# Nanobody substitutions at the sheet face of ribosomal protein bS6

The nanobody covered a β-sheet face and neighbouring loops of small ribosomal subunit protein bS6 from Eubacteriales, a surface that mixes aliphatic and aromatic side chains with charged ones.

Target sequence: MRSYETLFVLKPDLDEETTVAAVDKIAELIQQVKGTVEQVSRWGKKRLAYEIQDFREGYYTLILFQGLPETVKELDRVMRLSDGVLRHTIVRRDAD

Starting nanobody: QVQLQESGGGLVQAGDSLRLSCAASGRTISSLAMGWFRQAPGKEREFVAASGRRTYYADSVKGRFTISRNNAKNTVYLQMNSLKPEDTAVYYCVASDKFVAIALSYADLVDYWGQGTQVTVSS

Co-folded model of the target and the binder:
């Protein structure tokens, strides 16, 4: 198990309930593929530095989690295929 | 409010090294994610390096560039080794109130920008 961080951007045109559900589905996916969610930080809507898919804003969420290489591989795959995810980044946290 | 002032830019030849400095004022850098972006002519601003709880580098600079801090001087550095013509750009010191280095990989999440310092690498 290693520590990871993922920062992802959701489409801004979802209502609050739908946005919460989308974040929860990503957190559930991590757990389904042998991960453990440590923290979810909802940073909210922010203006994008450049337009993505005709959107000028996005909903930013940070998740801290532990997982295996297959956890990260599947999370990356699902987020790339998810229509509601405009952008995502996953990084491994090495030992301090 | 945080002000960032870059220095150390200049004209160098390919293969040379250069060290950029960024002096911060208004807050201590110990409470900020600090980093660097660059912008080549006609291109968008591009992430270079970030320092927070850990360091994070763009793939194009890994192994050549090193970000470091001196908290006592409230200063962040970018050591640039093995410079290439494609490293030519205006280099911006950046900071974010989100004390998480991954945030600086997104220009949207940069809270403070410096004025920039020009680095030119000739072949």
């Amino acid at each position: 198990m290693r520590s990871y961080e993922t920062l992802f951007v959701l489409k801004p045109d979802l209502d609050e309930e739908t946005t919460v559900a989308a974040v929860d589905k990503i957190a559930e996916l991590i757990q389904q593929v042998k991960g453990t969610v440590e923290q979810v930080s909802r940073w909210g809507k922010k203006r994008l530095a450049y337009e993505i898919q005709d959107f000028r804003e996005g909903y930013y969420t940070l998740i801290l989690f532990q997982g295996l290489p297959e956890t990260v591989k599947e999370l990356d795959r699902v987020m790339r295929l998810s229509d509601g995810v405009l952008r995502h980044t996953i990084v491994r946290r090495d030992a301090d | 409010q945080v002000q960032l002032q870059e220095s150390g830019g200049g004209l160098v030849q390919a293969g040379d090294s250069l060290r950029l400095s960024c002096a911060a004022s208004g807050r201590t850098i110990s409470s900020l994610a600090m980093g660097w972006f660059r912008q080549a002519p006609g291109k968008e601003r591009e992430f270079v390096a970030a320092s927070g709880r850990r360091t994070y580098y763009a793939d194009s600079v890994k192994g050549r560039f090193t970000i470091s801090r001196n908290n006592a001087k409230n200063t962040v550095y970018l050591q640039m080794n093995s410079l290439k013509p494609e490293d030519t750009a205006v280099y911006y010191c950046v900071a974010s109130d989100k004390f998480v280095a991954i945030a600086l990989s997104y220009a949207d999440l940069v809270d403070y920008w410096g004025q920039g310092t020009q680095v030119t690498v000739s072949s």

Numbering is sequential along each chain, not by an antibody scheme. Binder CDR3 lay across target L7, W43, Y60 and T89 and reached the loop at L48 and A49, while CDR2 met target V91 to R93. Nothing was measured in a lab: a prediction model supplied the structures and judged each effect. All substitutions were in the binder, and each variant was built on the current lead, initially the starting nanobody.

## 1. R54K/A107K

The bottom line on R54K/A107K was poorer predicted binding. In CDR2, R54 had hydrogen-bonded to the backbone of target R92 and rested against R93; in CDR3, A107 had only grazed target A49. The variant could not be placed reliably, and neither substitution could be singled out.

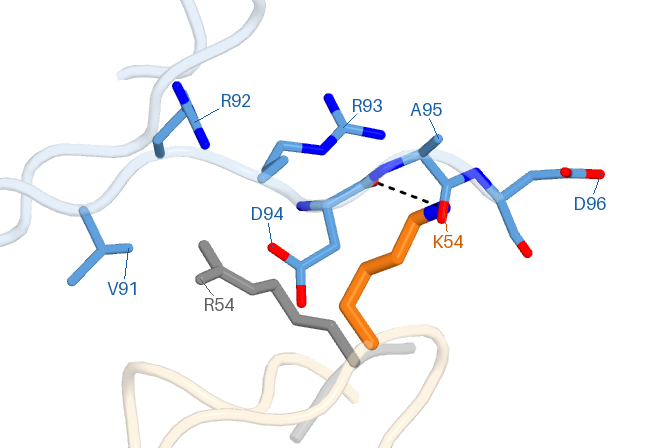
R54K beside target R92 and R93, with the old side chain in gray, the new one in orange and target residues in blue. The close-ups each come from a single predicted structure, whose polar contacts are dashed; the discussion ignores those that don't recur across predictions.

## 2. R54Q

Under R54Q, the modelled interface became neither stronger nor weaker. Glutamine stayed against target R93 and exchanged the backbone hydrogen bond to target R92 for a bond to target E5, plausibly an even trade. The starting design remained the current lead.

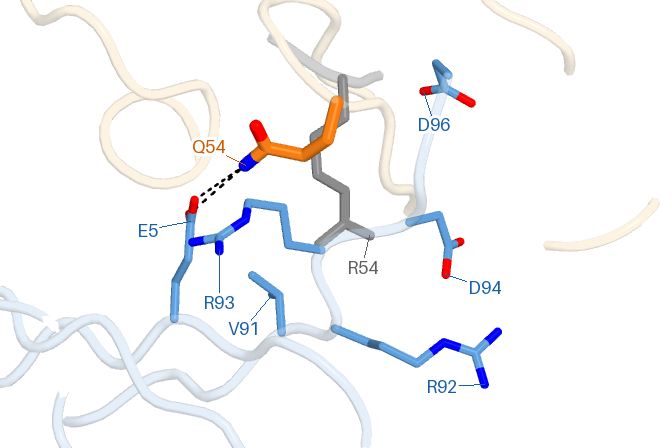
R54Q among target E5, R92 and R93.

## 3. K98F/D108R

Model output for K98F/D108R indicated impaired binding. In CDR3, K98 had touched target W43 near the like-charged K46, while binder D108 had contacted target L48 and hydrogen-bonded to Y60 and the A49 backbone. No dependable complex emerged. Reversing the charge at 108 may have hurt, but its effect could not be separated from that of K98F.

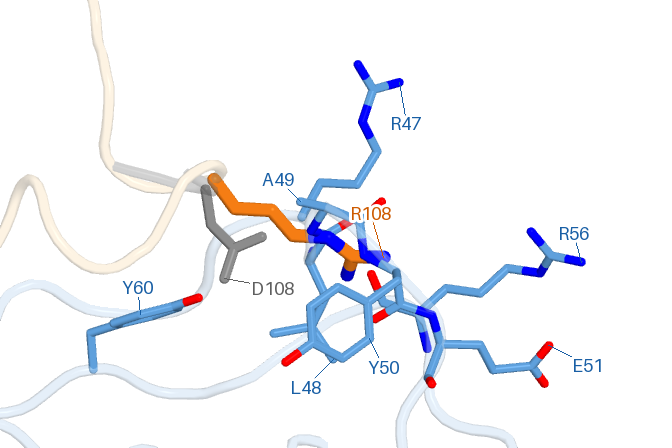
D108R laid onto the earlier design's pose, near target L48, A49 and Y60.

## 4. D108E

With D108E made, recognition of the target was predicted to improve. Glutamate lost the bond to the target A49 backbone but kept the Y60 hydrogen bond, still touched L48 and A49, and newly reached R47. Binder R54 also gained contact with target D94. The extra methylene probably brought the acid into a better fit with this basic stretch of the target. This variant became the current lead.

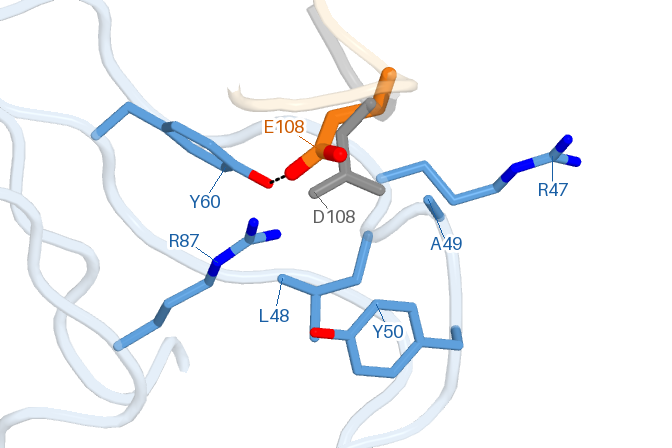
D108E beside target R47, L48, A49 and Y60.

## 5. E108G

E108G was logged against the current lead as far worse in predicted binding. Glycine has no side chain to lie along target R47 to A49 or bond to Y60, and the model found no convincing placement. Added flexibility in CDR3 may have compounded the loss.

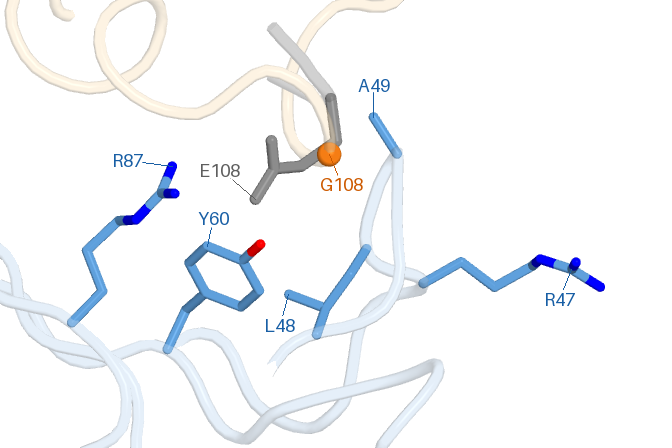
E108G near target R47, L48, A49 and Y60.

## 6. L109E

For L109E, the computed verdict was poorer binding. This CDR3 leucine had nestled against target W43, K46 and Y60, and the variant's position was uncertain. Two aromatic rings and the hydrocarbon stem of a lysine probably suited a nonpolar neighbour better than an acid, despite the lysine's positive charge.

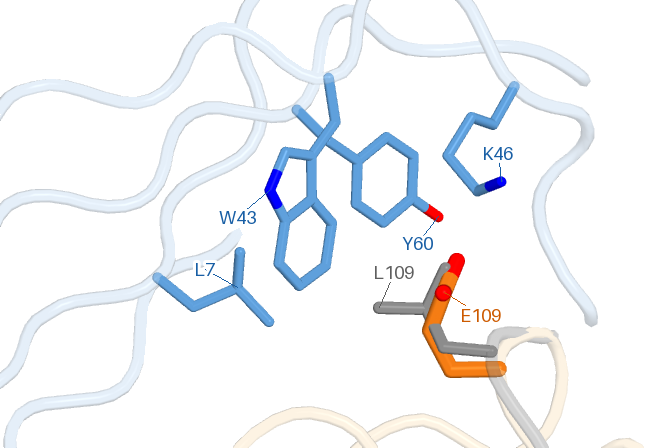
L109E among target W43, K46 and Y60.

## 7. E108Q

Under E108Q, the interface was expected to become far weaker. Glutamine is close to glutamate in size and could in principle still hydrogen-bond to target Y60, yet no reliable complex formed. This suggested that the negative charge mattered, perhaps because target R47 and R87 were nearby.

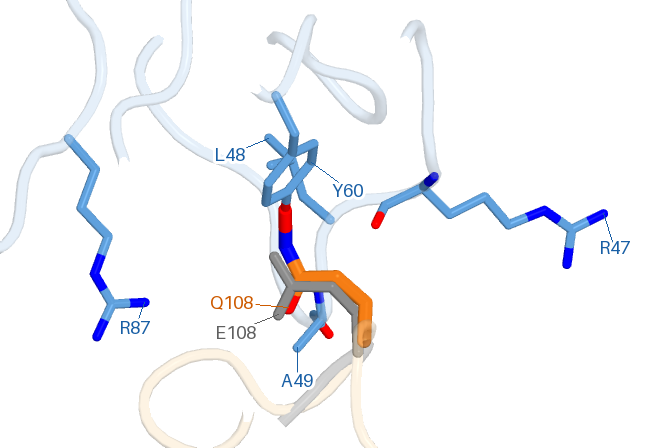
E108Q with target R47, Y60 and R87.

## 8. I102L/E108Q

The model's output for I102L/E108Q was severely impaired binding. In CDR3, I102 had sat on the sheet over target E5, T6, L7, T89 and V91, and the variant gave no trustworthy contacts to compare. E108Q alone had already caused a large drop, so tolerance for leucine at 102 stayed unknown.

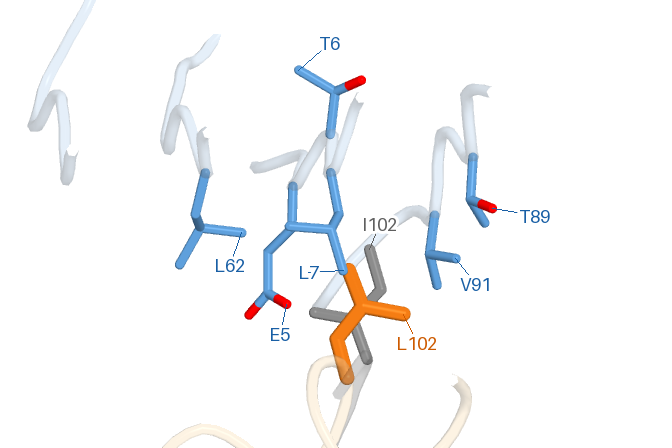
I102L over target E5, L7, T89 and V91.

## 9. Y106D

Once Y106D was made, predicted recognition deteriorated sharply. The CDR3 tyrosine had contacted target L7, V9, Y60, R87 and T89, with hydrogen bonds to the L7 and T89 backbones and the T89 side chain. The variant had no settled placement, presumably because aspartate offered neither the ring's broad surface nor its reach.

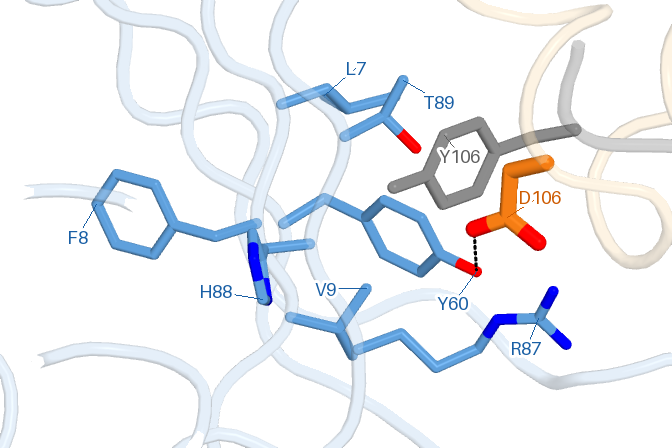
Y106D among target L7, V9, Y60, R87 and T89.

## 10. V100H/S105T

V100H/S105T was logged as about equivalent to the current lead in predicted binding. Both CDR3 positions kept their roles: histidine touched target L62 as valine had, and threonine preserved the backbone hydrogen bond to target R87. Binder R54 shifted from target D94 to R92, regaining its backbone bond there. Neither substitution was carried forward.

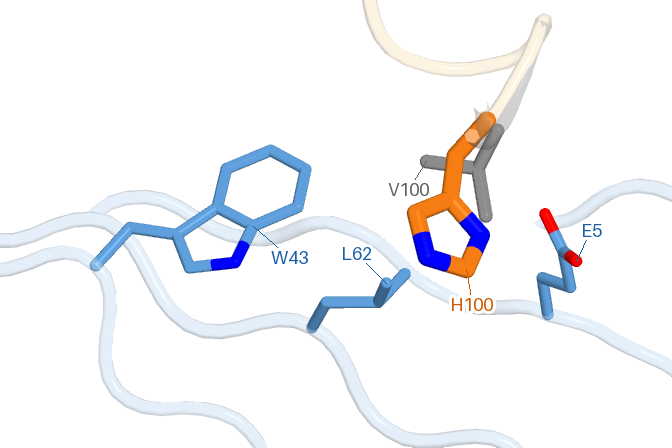
V100H near target E5, W43 and L62.

## 11. Y56V/I102Q

The bottom line on Y56V/I102Q was much poorer computed binding. Y56 in CDR2 had leaned on target V91, which also belonged to the patch beneath binder I102. The model could not position the variant with confidence. Shortening residue 56, putting a polar amide over target L7 and V91, or both could have been responsible.

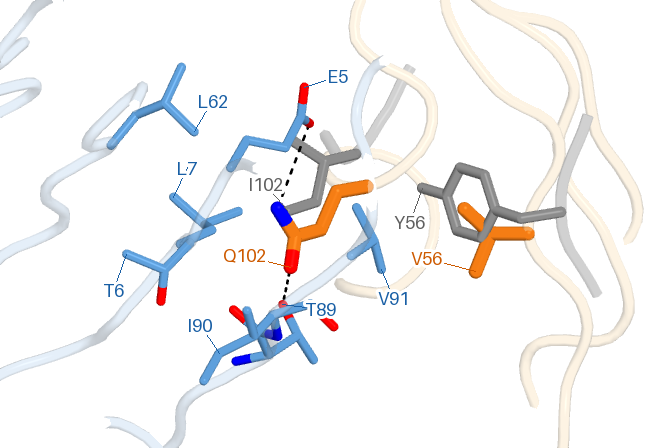
I102Q and Y56V around target L7, T89 and V91.

## 12. E108S

Under E108S, the modelled interface became far weaker. No reliable arrangement replaced glutamate's contacts with target R47 to A49 and Y60. Serine can hydrogen-bond but is short and neutral, so the result fitted the apparent need for an acid here.

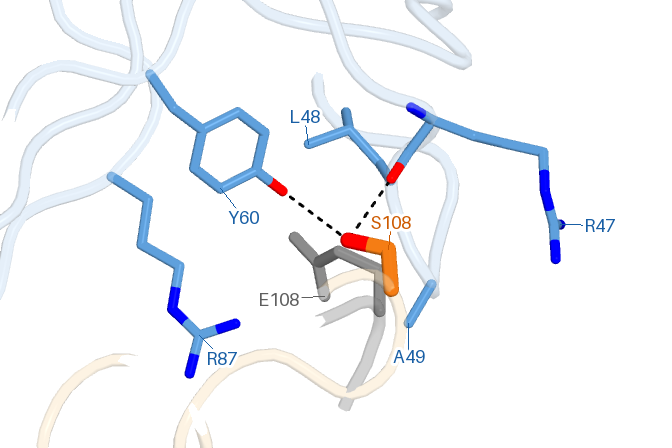
E108S beside target R47, A49 and Y60.

## 13. R54Q

Model output for R54Q, now alongside E108, indicated improved binding. Arginine had touched target R93 and D94; glutamine kept the R93 contact and hydrogen-bonded to target E5. Unlike in variant 2, the arginine had no bond to target R92 to give up, which might explain why the same substitution fared differently. The current lead now carried R54Q/D108E.

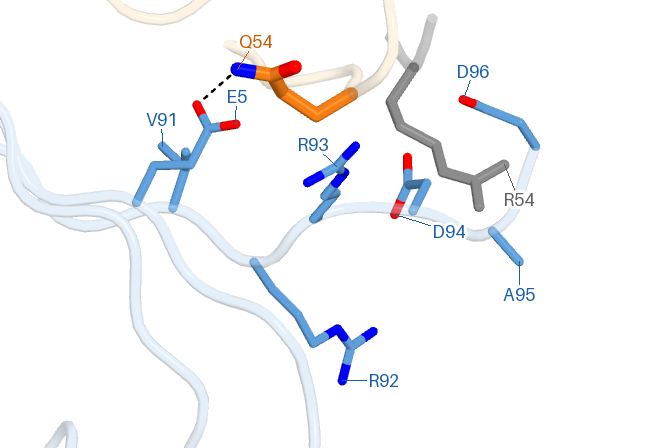
R54Q among target E5, R93 and D94.

## 14. Q54R/V100I

With Q54R/V100I made, recognition was predicted to deteriorate. Arginine returned to target R93 and D94 and the hydrogen bond to target E5 disappeared, while isoleucine touched target L62 just as valine had. Undoing the previous gain was probably enough to explain the decline, although V100I was not tested alone.

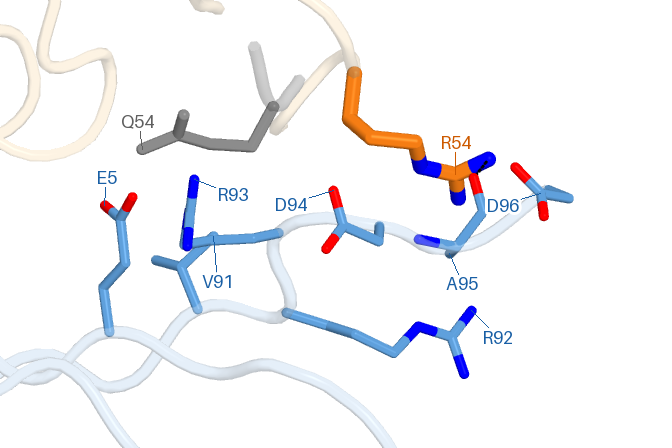
Q54R near target E5, R93 and D94.

## 15. Y106S/E108F

Against the current lead, Y106S/E108F was computed to bind far worse. It removed both the tyrosine that bonded to target L7 and T89 and the acid that bonded to target Y60, leaving no credible placement. Single substitutions at each site had already been very costly, so both probably contributed.

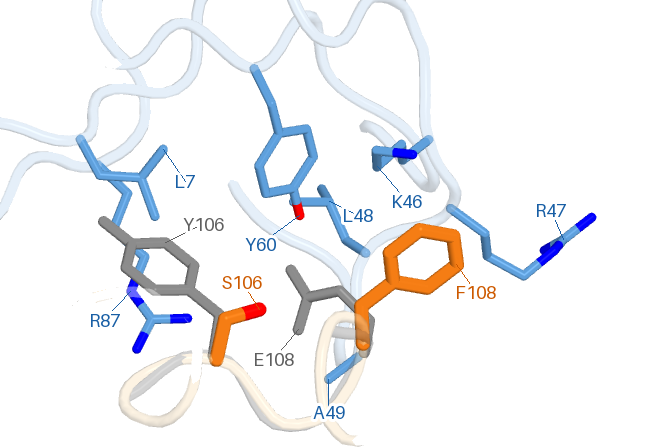
E108F and Y106S laid onto the earlier design's pose, near target L7, A49, Y60 and R87.

## 16. V100T/A107L

For V100T/A107L, the verdict was greatly improved predicted binding. Threonine gave up valine's contact with target L62 and hydrogen-bonded to target E5, while leucine settled against target A49, which alanine had scarcely reached. In CDR2, R53 gained a salt bridge to target E5 and contact with R93, and binder Q54 now touched target V91.

Better polar pairing around target E5 and fuller nonpolar contact at the loop were both plausible causes, and neither substitution could be credited alone. Both entered the current lead.

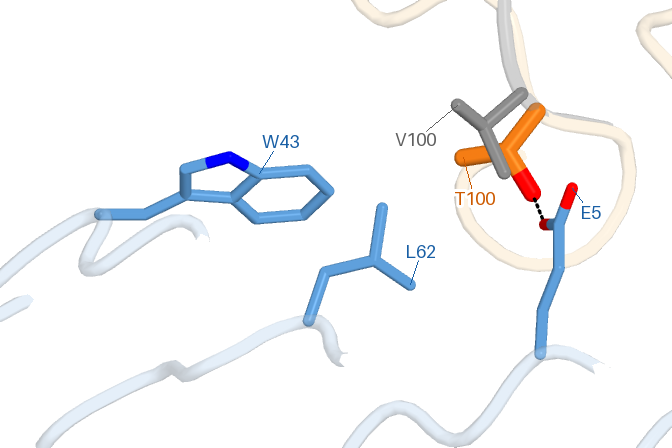
V100T beside target E5, W43 and L62.

## 17. Q54H

Under Q54H, the interface was predicted to weaken. Histidine touched target E5, V91 and R93 but did not reproduce glutamine's hydrogen bond to E5. The rigid ring may have been less able than the flexible amide to point a donor at that carboxylate.

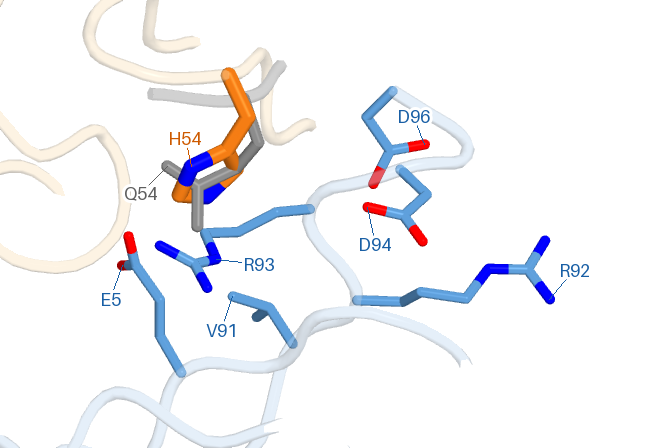
Q54H among target E5, V91 and R93.

## 18. I102F

The model's output for I102F was greatly impaired binding. Phenylalanine retained contact with target E5, T6, L7, T89 and V91 and added L62, so the contacts alone did not explain the drop. The bulkier ring may have fitted poorly against the sheet despite touching more of it.

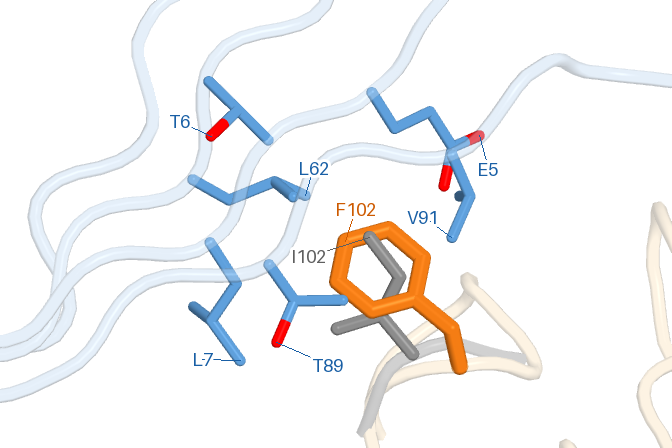
I102F over target L7, L62, T89 and V91.

## 19. L109K

Once L109K was made, predicted recognition deteriorated steeply. Leucine's contacts with target W43, K46 and Y60 gave way to an uncertain placement. Repulsion from target K46 may have played a part, but since glutamate had also fared worse, a preference for a nonpolar side chain was the simpler reading.

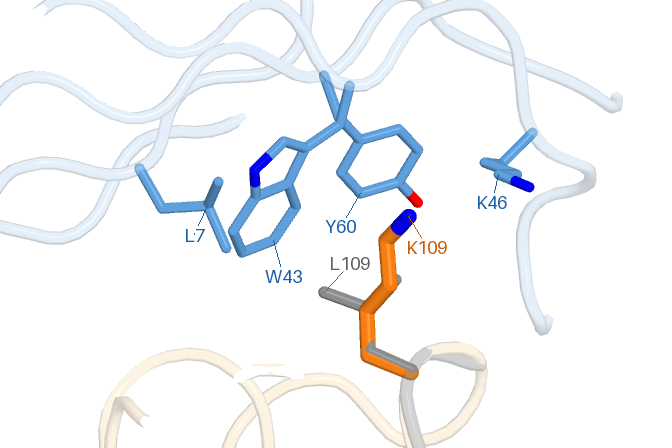
L109K among target W43, K46 and Y60.

## Final design

The best design was variant 16, carrying R54Q/V100T/A107L/D108E. It was predicted to bind far better than the starting nanobody, and its interface was modelled with confidence.

Final sequence: QVQLQESGGGLVQAGDSLRLSCAASGRTISSLAMGWFRQAPGKEREFVAASGRQTYYADSVKGRFTISRNNAKNTVYLQMNSLKPEDTAVYYCVASDKFTAIALSYLELVDYWGQGTQVTVSS

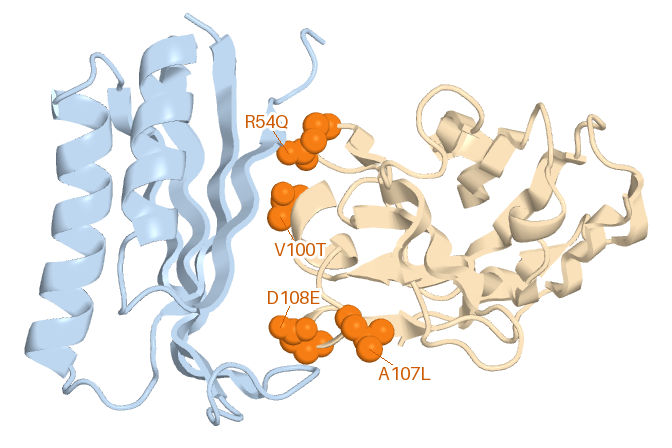
The whole final complex, with the target in pale blue, the binder in pale orange and side chains that differ from the start as orange spheres.

## What the predictions favored

Binder CDR3 carried most of the interface. The predictions favored tyrosine at 106, combining ring contact with hydrogen bonds to target L7 and T89, and an acid at 108 beside target Y60, with glutamate ahead of aspartate. They also favored aliphatic side chains on the sheet: isoleucine at 102 over target L7 and V91, and leucine at 109 against target W43 and Y60.

Around target E5, the best design gathered hydrogen-bond donors from binder R53, Q54 and T100. Glutamine at 54 helped only once E108 was present, and threonine at 100 was favored as a pair with leucine at 107, which covered target A49.

The predictions argued against neutral replacements at binder position 108, aspartate at 106, either charge at 109, phenylalanine at 102 and histidine at 54. Substitutions that failed only in pairs remained unresolved individually.